Designing a nanobody against a phosphohexomutase domain

Our target is an alpha-D-phosphohexomutase C-terminal domain-containing protein from Eubacteriales. The site combines a helical face, where acidic and hydrophobic side chains lie close together, with a neighbouring strand and the C-terminal tail.

Here is the target: MTEVILEKKQPLSKLAEPVHIYPQVLENIRVKDKRAAREDADAQNAICQVEQKLGKEGRILVRESGTEPVMRVMVETVDPAICREYVDQVISIIIAKGHPEVL

And here is the starting nanobody: QVQLQESGGGLVAAGGSLRLSCAASGNISSIFLMGWYRQAPGKERELVASIFIRGFAHYADSVKGRFTISRDNAKNTVYLAMASLKPEDTAVYYCAAVMLARDYDYPGYYYYYAYWGQGTQVTVSS

Predicted starting complex, target first:
């Protein structure tokens, strides 16, 4: 049995390789004008700063919905607290700039 | 209902300093962010500085390095320390509290809306 496992060339090492499921945080924000929110210079700068801080340790995705007046902000990285922190950093700027739909 | 009480405006010479205060009262549990905005005559209201409930601050480029926003959670009060004031900082300064509420019709979505103070005049003389 042991010889058969070893003879499979590293199938156990490949089968045992860790599969990492990174935590993520996603927020949806209703906005008055999706294009204005996406193109806001302060918001774009904040997204860029988060991308730089994440490096290859994670990602940020900011997408407008195709059919609803909604912006989606998602951060994925190794620590859920960091995900929340960076999502909140970006959405706070979008909000402070007056993009949310409801007053 | 949220009520905002601004204070600390006035007349100051260029290069001087002022500290604005904004105390929030009422149903404040849903405040997501507080901020300072300003409007000069003939201009649109613009963001000066904001502070998120978890303490992140953002500043307009025109005030970075000169203004500092801070928050006293025990008093539900936000401050704007303004240093190295310039004549172009002359404006009415408004405090805003941005609220967060759930959208019960669309789970996972939120409403963001603001309450505004009455404004306080800051005048910087050259």
């Amino acid at each position: 049995m042991t010889e058969v496992i070893l003879e499979k060339k590293q199938p156990l090492s490949k089968l045992a390789e860790p599969v990492h499921i990174y935590p993520q945080v996603l927020e949806n924000i209703r906005v008055k004008d999706k294009r204005a929110a996406r193109e806001d210079a302060d918001a774009q700068n904040a997204i860029c700063q988060v991308e730089q801080k994440l490096g290859k340790e994670g990602r940020i995705l900011v997408r407008e919905s195709g059919t609803e007046p909604v912006m989606r902000v998602m951060v994925e990285t190794v620590d859920p607290a960091i995900c929340r922190e960076y999502v909140d950093q970006v959405i706070s700027i979008i909000i402070a700039k007056g993009h949310p739909e409801v007053l | 209902q949220v009520q905002l009480q601004e204070s600390g405006g006035g007349l100051v010479a260029a290069g001087g300093s002022l500290r604005l205060s904004c105390a929030a009262s009422g149903n404040i549990s849903s405040i997501f962010l507080m901020g300072w905005y300003r409007q000069a005559p003939g201009k649109e209201r613009e963001l000066v500085a904001s502070i998120f409930i978890r303490g992140f601050a953002h500043y307009a480029d025109s005030v970075k390095g000169r203004f500092t926003i801070s928050r006293d959670n025990a008093k539900n009060t936000v401050y704007l320390a303004m240093a190295s004031l310039k004549p172009e900082d002359t404006a009415v300064y408004y405090c805003a509290a941005v609220m967060l509420a759930r959208d019960y019709d669309y789970p996972g979505y939120y409403y963001y809306y603001a309450y505004w103070g009455q404004g306080t005049q800051v005048t910087v003389s050259s």

Numbering runs sequentially along each chain, without an antibody scheme. However plausible they seem, all the structures and binding effects here are predicted, not measured.

Our first working design is the starting nanobody, and we begin with R54E in CDR2 and Y112F in CDR3. Arg54 grazes the target's Arg84 and Asp88, while Tyr112 rests against its Ile95 and Pro100. The mutant ranks far worse. The model cannot place it reliably. Reversing a charge beside an acidic helix may be costly, but we cannot separate that from losing the tyrosine hydroxyl.

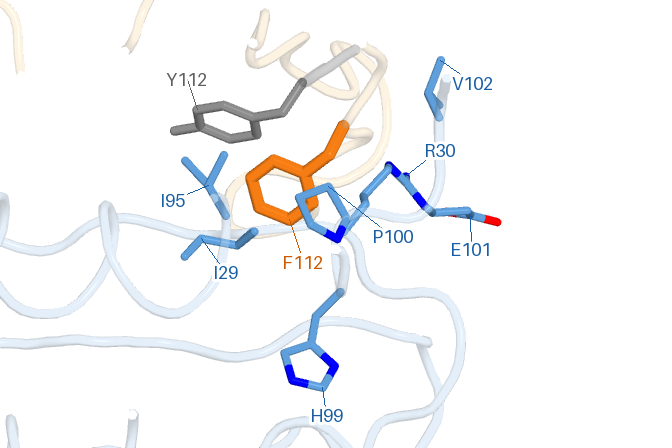
Y112F is overlaid on the earlier pose near target Ile95 and Pro100, with the old side chain gray, the new one orange and target residues blue. In every panel, a dashed line is a polar contact in that particular model; the discussion ignores those that don't recur across predictions.

Next come Y111V and Y112W, both in CDR3. Tyr111 brushes the target's Arg30, and Tyr112 covers its Ile95 and Pro100. The pair is predicted to be neutral, so we leave it behind. Val111 meets target Leu103, while Trp112 keeps the old contacts and forms a hydrogen bond between its backbone and that of Leu103. This hydrophobic patch apparently has room for a larger ring.

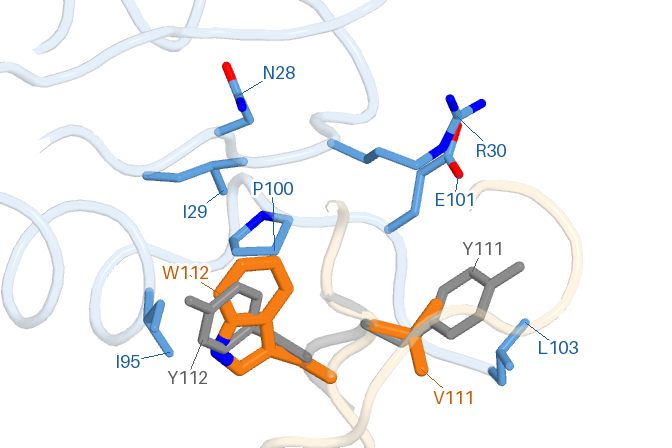
Y111V and Y112W are shown with target Ile95, Pro100 and Leu103.

Now take G108Q with Y111W. Gly108, also in CDR3, has no lasting partner, and Tyr111 has only its light touch on target Arg30. The ranking hardly moves, and the working design stays. Gln108 just reaches the target's Asn28, and Trp111 spreads over its Arg30, Glu101 and Leu103, so more contact need not mean a better design.

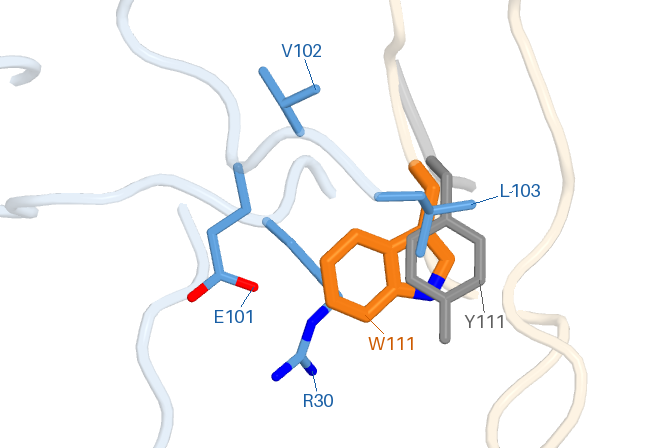
Y111W is shown with target Arg30, Glu101 and Leu103.

R54W on its own replaces the arginine at the edge of target Arg84 and Asp88. By the model, this mutant is far less likely to bind. No dependable arrangement emerges. Such faint contacts hardly explain the loss, though a positive charge near the acidic helix may matter, or the indole may not fit.

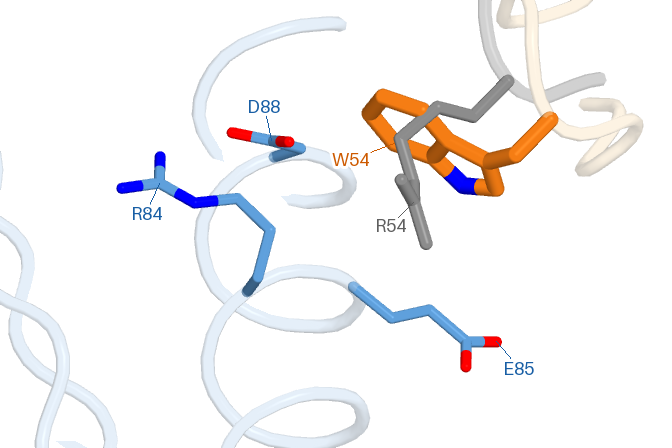
R54W is shown with target Arg84, Glu85 and Asp88.

Y113T shrinks a CDR3 residue that skims target Val102. The replacement is predicted to be neutral and is not kept. Threonine lightly touches the target's Val102 and Leu103, suggesting that the ring contributes little in this design.

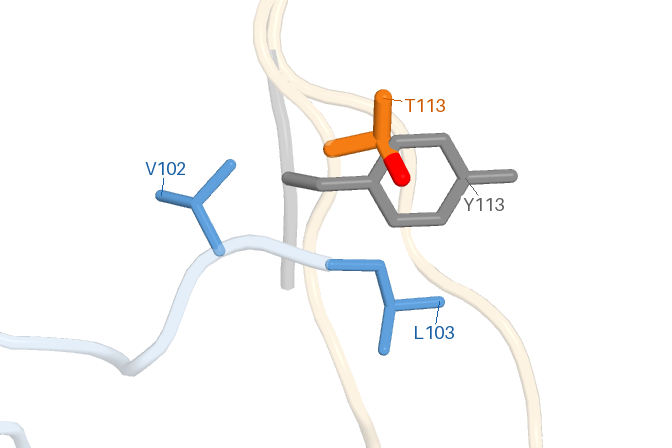
Y113T is shown with target Val102 and Leu103.

Staying in CDR3, we have Y106F and G108K. Tyr106 grazes target Arg30, and Gly108 makes no steady contact. This mutant ranks about level with the working design, which remains in place. Phe106 has no regular partner, while Lys108 makes a backbone hydrogen bond with target Asn28. The binder's Arg102 gains a salt bridge to target Glu27, but its Leu33 loses target Ala96. Perhaps the gains and losses cancel.

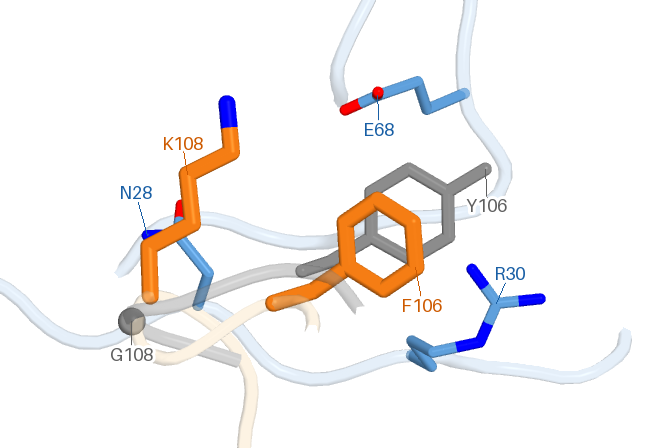
Y106F and G108K are shown with target Asn28, Arg30 and Glu68.

I53Y changes a CDR2 isoleucine that has no consistent contact with the target. The mutant is predicted to bind more tightly and becomes the working design. Tyr53 forms a hydrogen bond to target Asp88. The likely advantage is reach and polarity: tyrosine can offer a hydroxyl to the carboxylate, which isoleucine cannot.

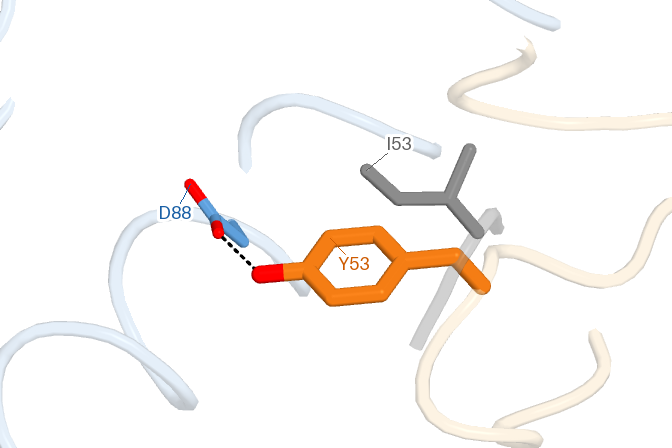
I53Y is shown with target Asp88.

On that background come F56N and Y106W. Phe56, in CDR2, lies against target Gln89, and Tyr106 still brushes target Arg30. Together they are predicted to be strongly deleterious. The model finds no convincing complex. Losing a broad ring against the helix could be responsible, as could extra bulk in CDR3.

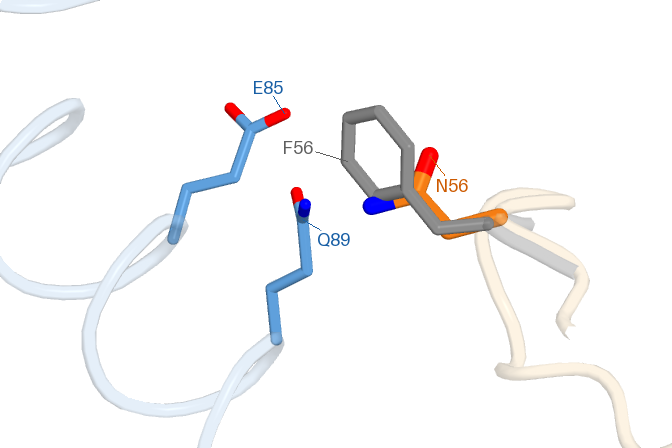
F56N is overlaid on the earlier pose near target Glu85 and Gln89.

Consider F32H with Y53L. Phe32, in CDR1, nestles among the target's Asp88, Ile91, Ser92 and Ile95, while Tyr53 bonds to that same aspartate. Predicted binding is much weaker. The placement is uncertain, but leucine cannot supply the tyrosine's hydrogen bond, and histidine is probably a poorer partner for the isoleucines. Either change could account for the result.

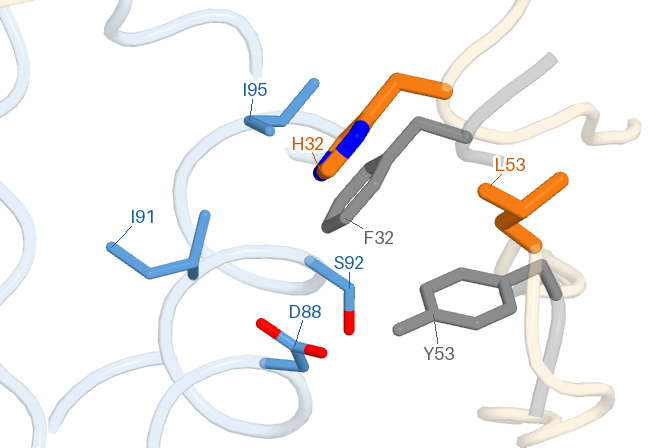
F32H and Y53L are shown with target Asp88, Ile91, Ser92 and Ile95.

Y106H puts a smaller ring where tyrosine skims target Arg30. It ranks about the same, so the tyrosine stays. His106 makes glancing contact with target Arg30 and Glu68, and the binder's Tyr109 gains a hydrogen bond to target Arg72. These polar contacts may offer little over contact with water.

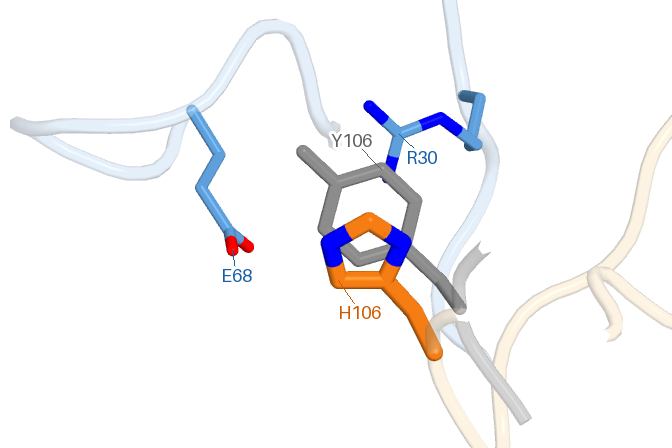
Y106H is shown with target Arg30 and Glu68.

Next, H58R in CDR2 accompanies A114L in CDR3. His58 sits against the target's Asp42 and Ile93, and Ala114 just reaches its Val102. The mutant ranks far worse, with no trustworthy pose to inspect. Arginine might seem a natural partner for aspartate, but both replacements add bulk, and either may crowd the interface.

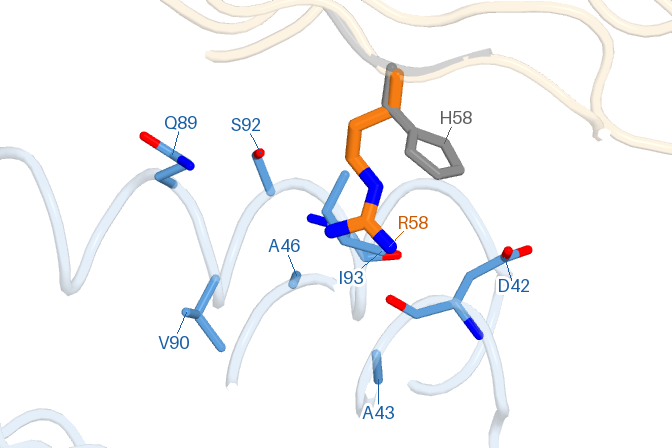
H58R is overlaid on the earlier pose near target Asp42, Gln89 and Ile93.

R54F returns us to the CDR2 arginine, now in light contact with target Glu85. The model makes this mutant much less likely to bind and cannot settle on how it docks. Glutamate, tryptophan and phenylalanine all remove the positive charge here, so attraction to the acidic helix is a plausible common thread.

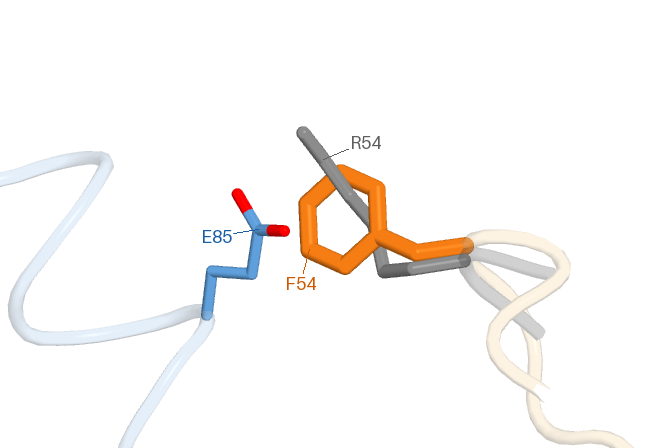
R54F is shown with target Glu85.

F32L and L33K change neighbours in CDR1. Phe32 spans the target helix from Asp88 to Ile95, and Leu33 leans on target Ser92. This pair is predicted to be highly deleterious. Without a reliable complex, we can only infer that leucine covers the helix less well, or that lysine brings a charge somewhere too sheltered from water.

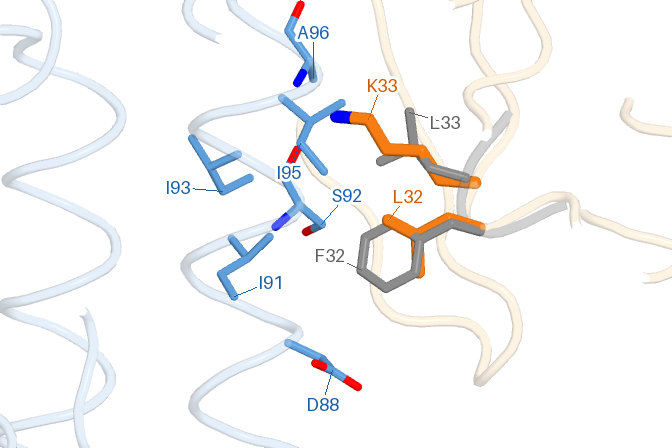
F32L and L33K are overlaid on the earlier pose near target Ile91, Ser92 and Ile95.

Back in CDR3, we have Y109G and Y111N. Tyr109 rests on the target's Asn28 and Val70, while Tyr111 grazes its Glu101. The mutant ranks far better, and both replacements enter the working design. Gly109 retains only a trace of contact with target Asn28, and Asn111 settles against target Leu103. Elsewhere, the binder's Leu33 shifts from target Ser92 to Ile95, while its Tyr53 and Arg54 press against target Asp88 and Glu85, respectively. A slimmer, more flexible CDR3 may let the other loops seat better, though neither replacement can take the credit alone.

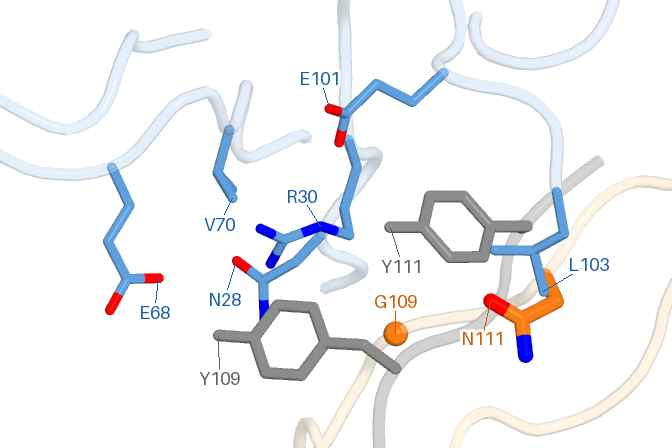
Y109G and Y111N are shown with target Asn28, Val70, Glu101 and Leu103.

Now F32N comes with F56I. Phe32 still contacts the target's Asp88, Ile91, Ser92 and Ile95, and Phe56 its Gln89. This mutant is predicted to bind far more weakly. Ile56 meets target Asp88 and Gln89, but Asn32 only brushes target Ile95, and the binder's Tyr53 no longer lies snugly against Asp88. Losing the ring at 32 is the likelier cause, although that position is never changed alone.

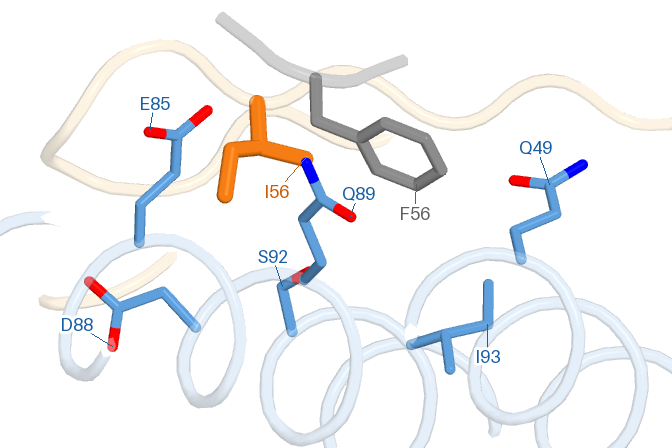
F56I is shown with target Asp88, Gln89 and Ile93.

F52N replaces a CDR2 ring lying over target Asp88, Gln89 and Ser92. It is predicted to be beneficial, and we keep it. Asn52 stays against Ser92 and adds a hydrogen bond to it, although the binder's Arg54 loses a salt bridge with target Glu85. A small amide probably suits this polar patch better than a hydrophobic ring does.

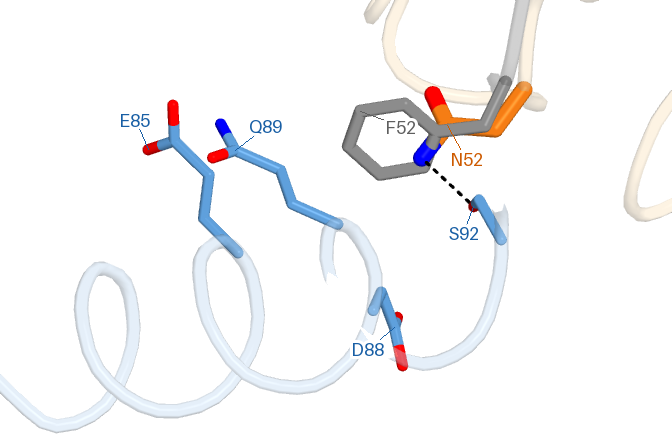
F52N is shown with target Asp88, Gln89 and Ser92.

The best design overall therefore carries F52N, I53Y, Y109G and Y111N. It ranks far better than the start, and its interface is predicted with confidence.

Its sequence is: QVQLQESGGGLVAAGGSLRLSCAASGNISSIFLMGWYRQAPGKERELVASINYRGFAHYADSVKGRFTISRDNAKNTVYLAMASLKPEDTAVYYCAAVMLARDYDYPGGYNYYAYWGQGTQVTVSS

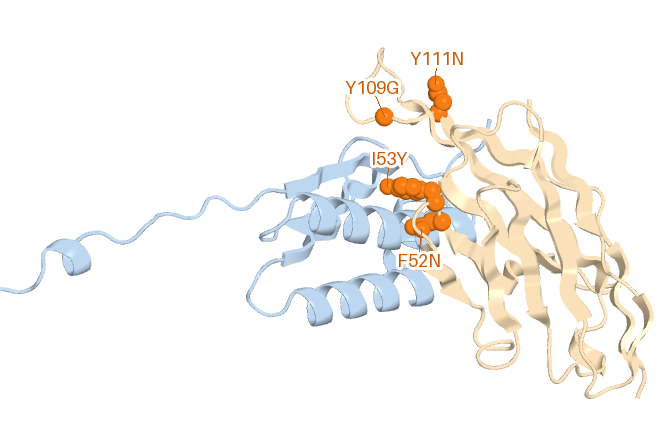
The final complex shows the target in pale blue and the binder in pale orange, with changed side chains as orange spheres.

So what does this target want? The predictions favor hydrophobic cover for its Ile91, Ile95 and Ala96, supplied by the binder's Phe32, Leu33, Leu47, Val98 and Tyr112, with framework Tyr37 hydrogen-bonded to the backbone of Ala96. Along the polar stretch of that helix, they favor an amide at binder position 52 for target Ser92, a long hydrogen-bond donor at 53 for target Asp88, and arginine at 54 beside target Glu85. The binder's Phe56 and His58 complete this face against target Ile93.

In CDR3, the predictions favor small residues at 109 and 111, taken together, while Arg102 and Tyr110 engage target Glu27. Binder positions 106, 108 and 113 tolerate some changes without evident gain. Avoid aromatic or acidic replacements for Arg54, however slight its contacts look, and be wary of changing Phe32, Phe56 or His58, remembering that the evidence for those three comes only from paired replacements.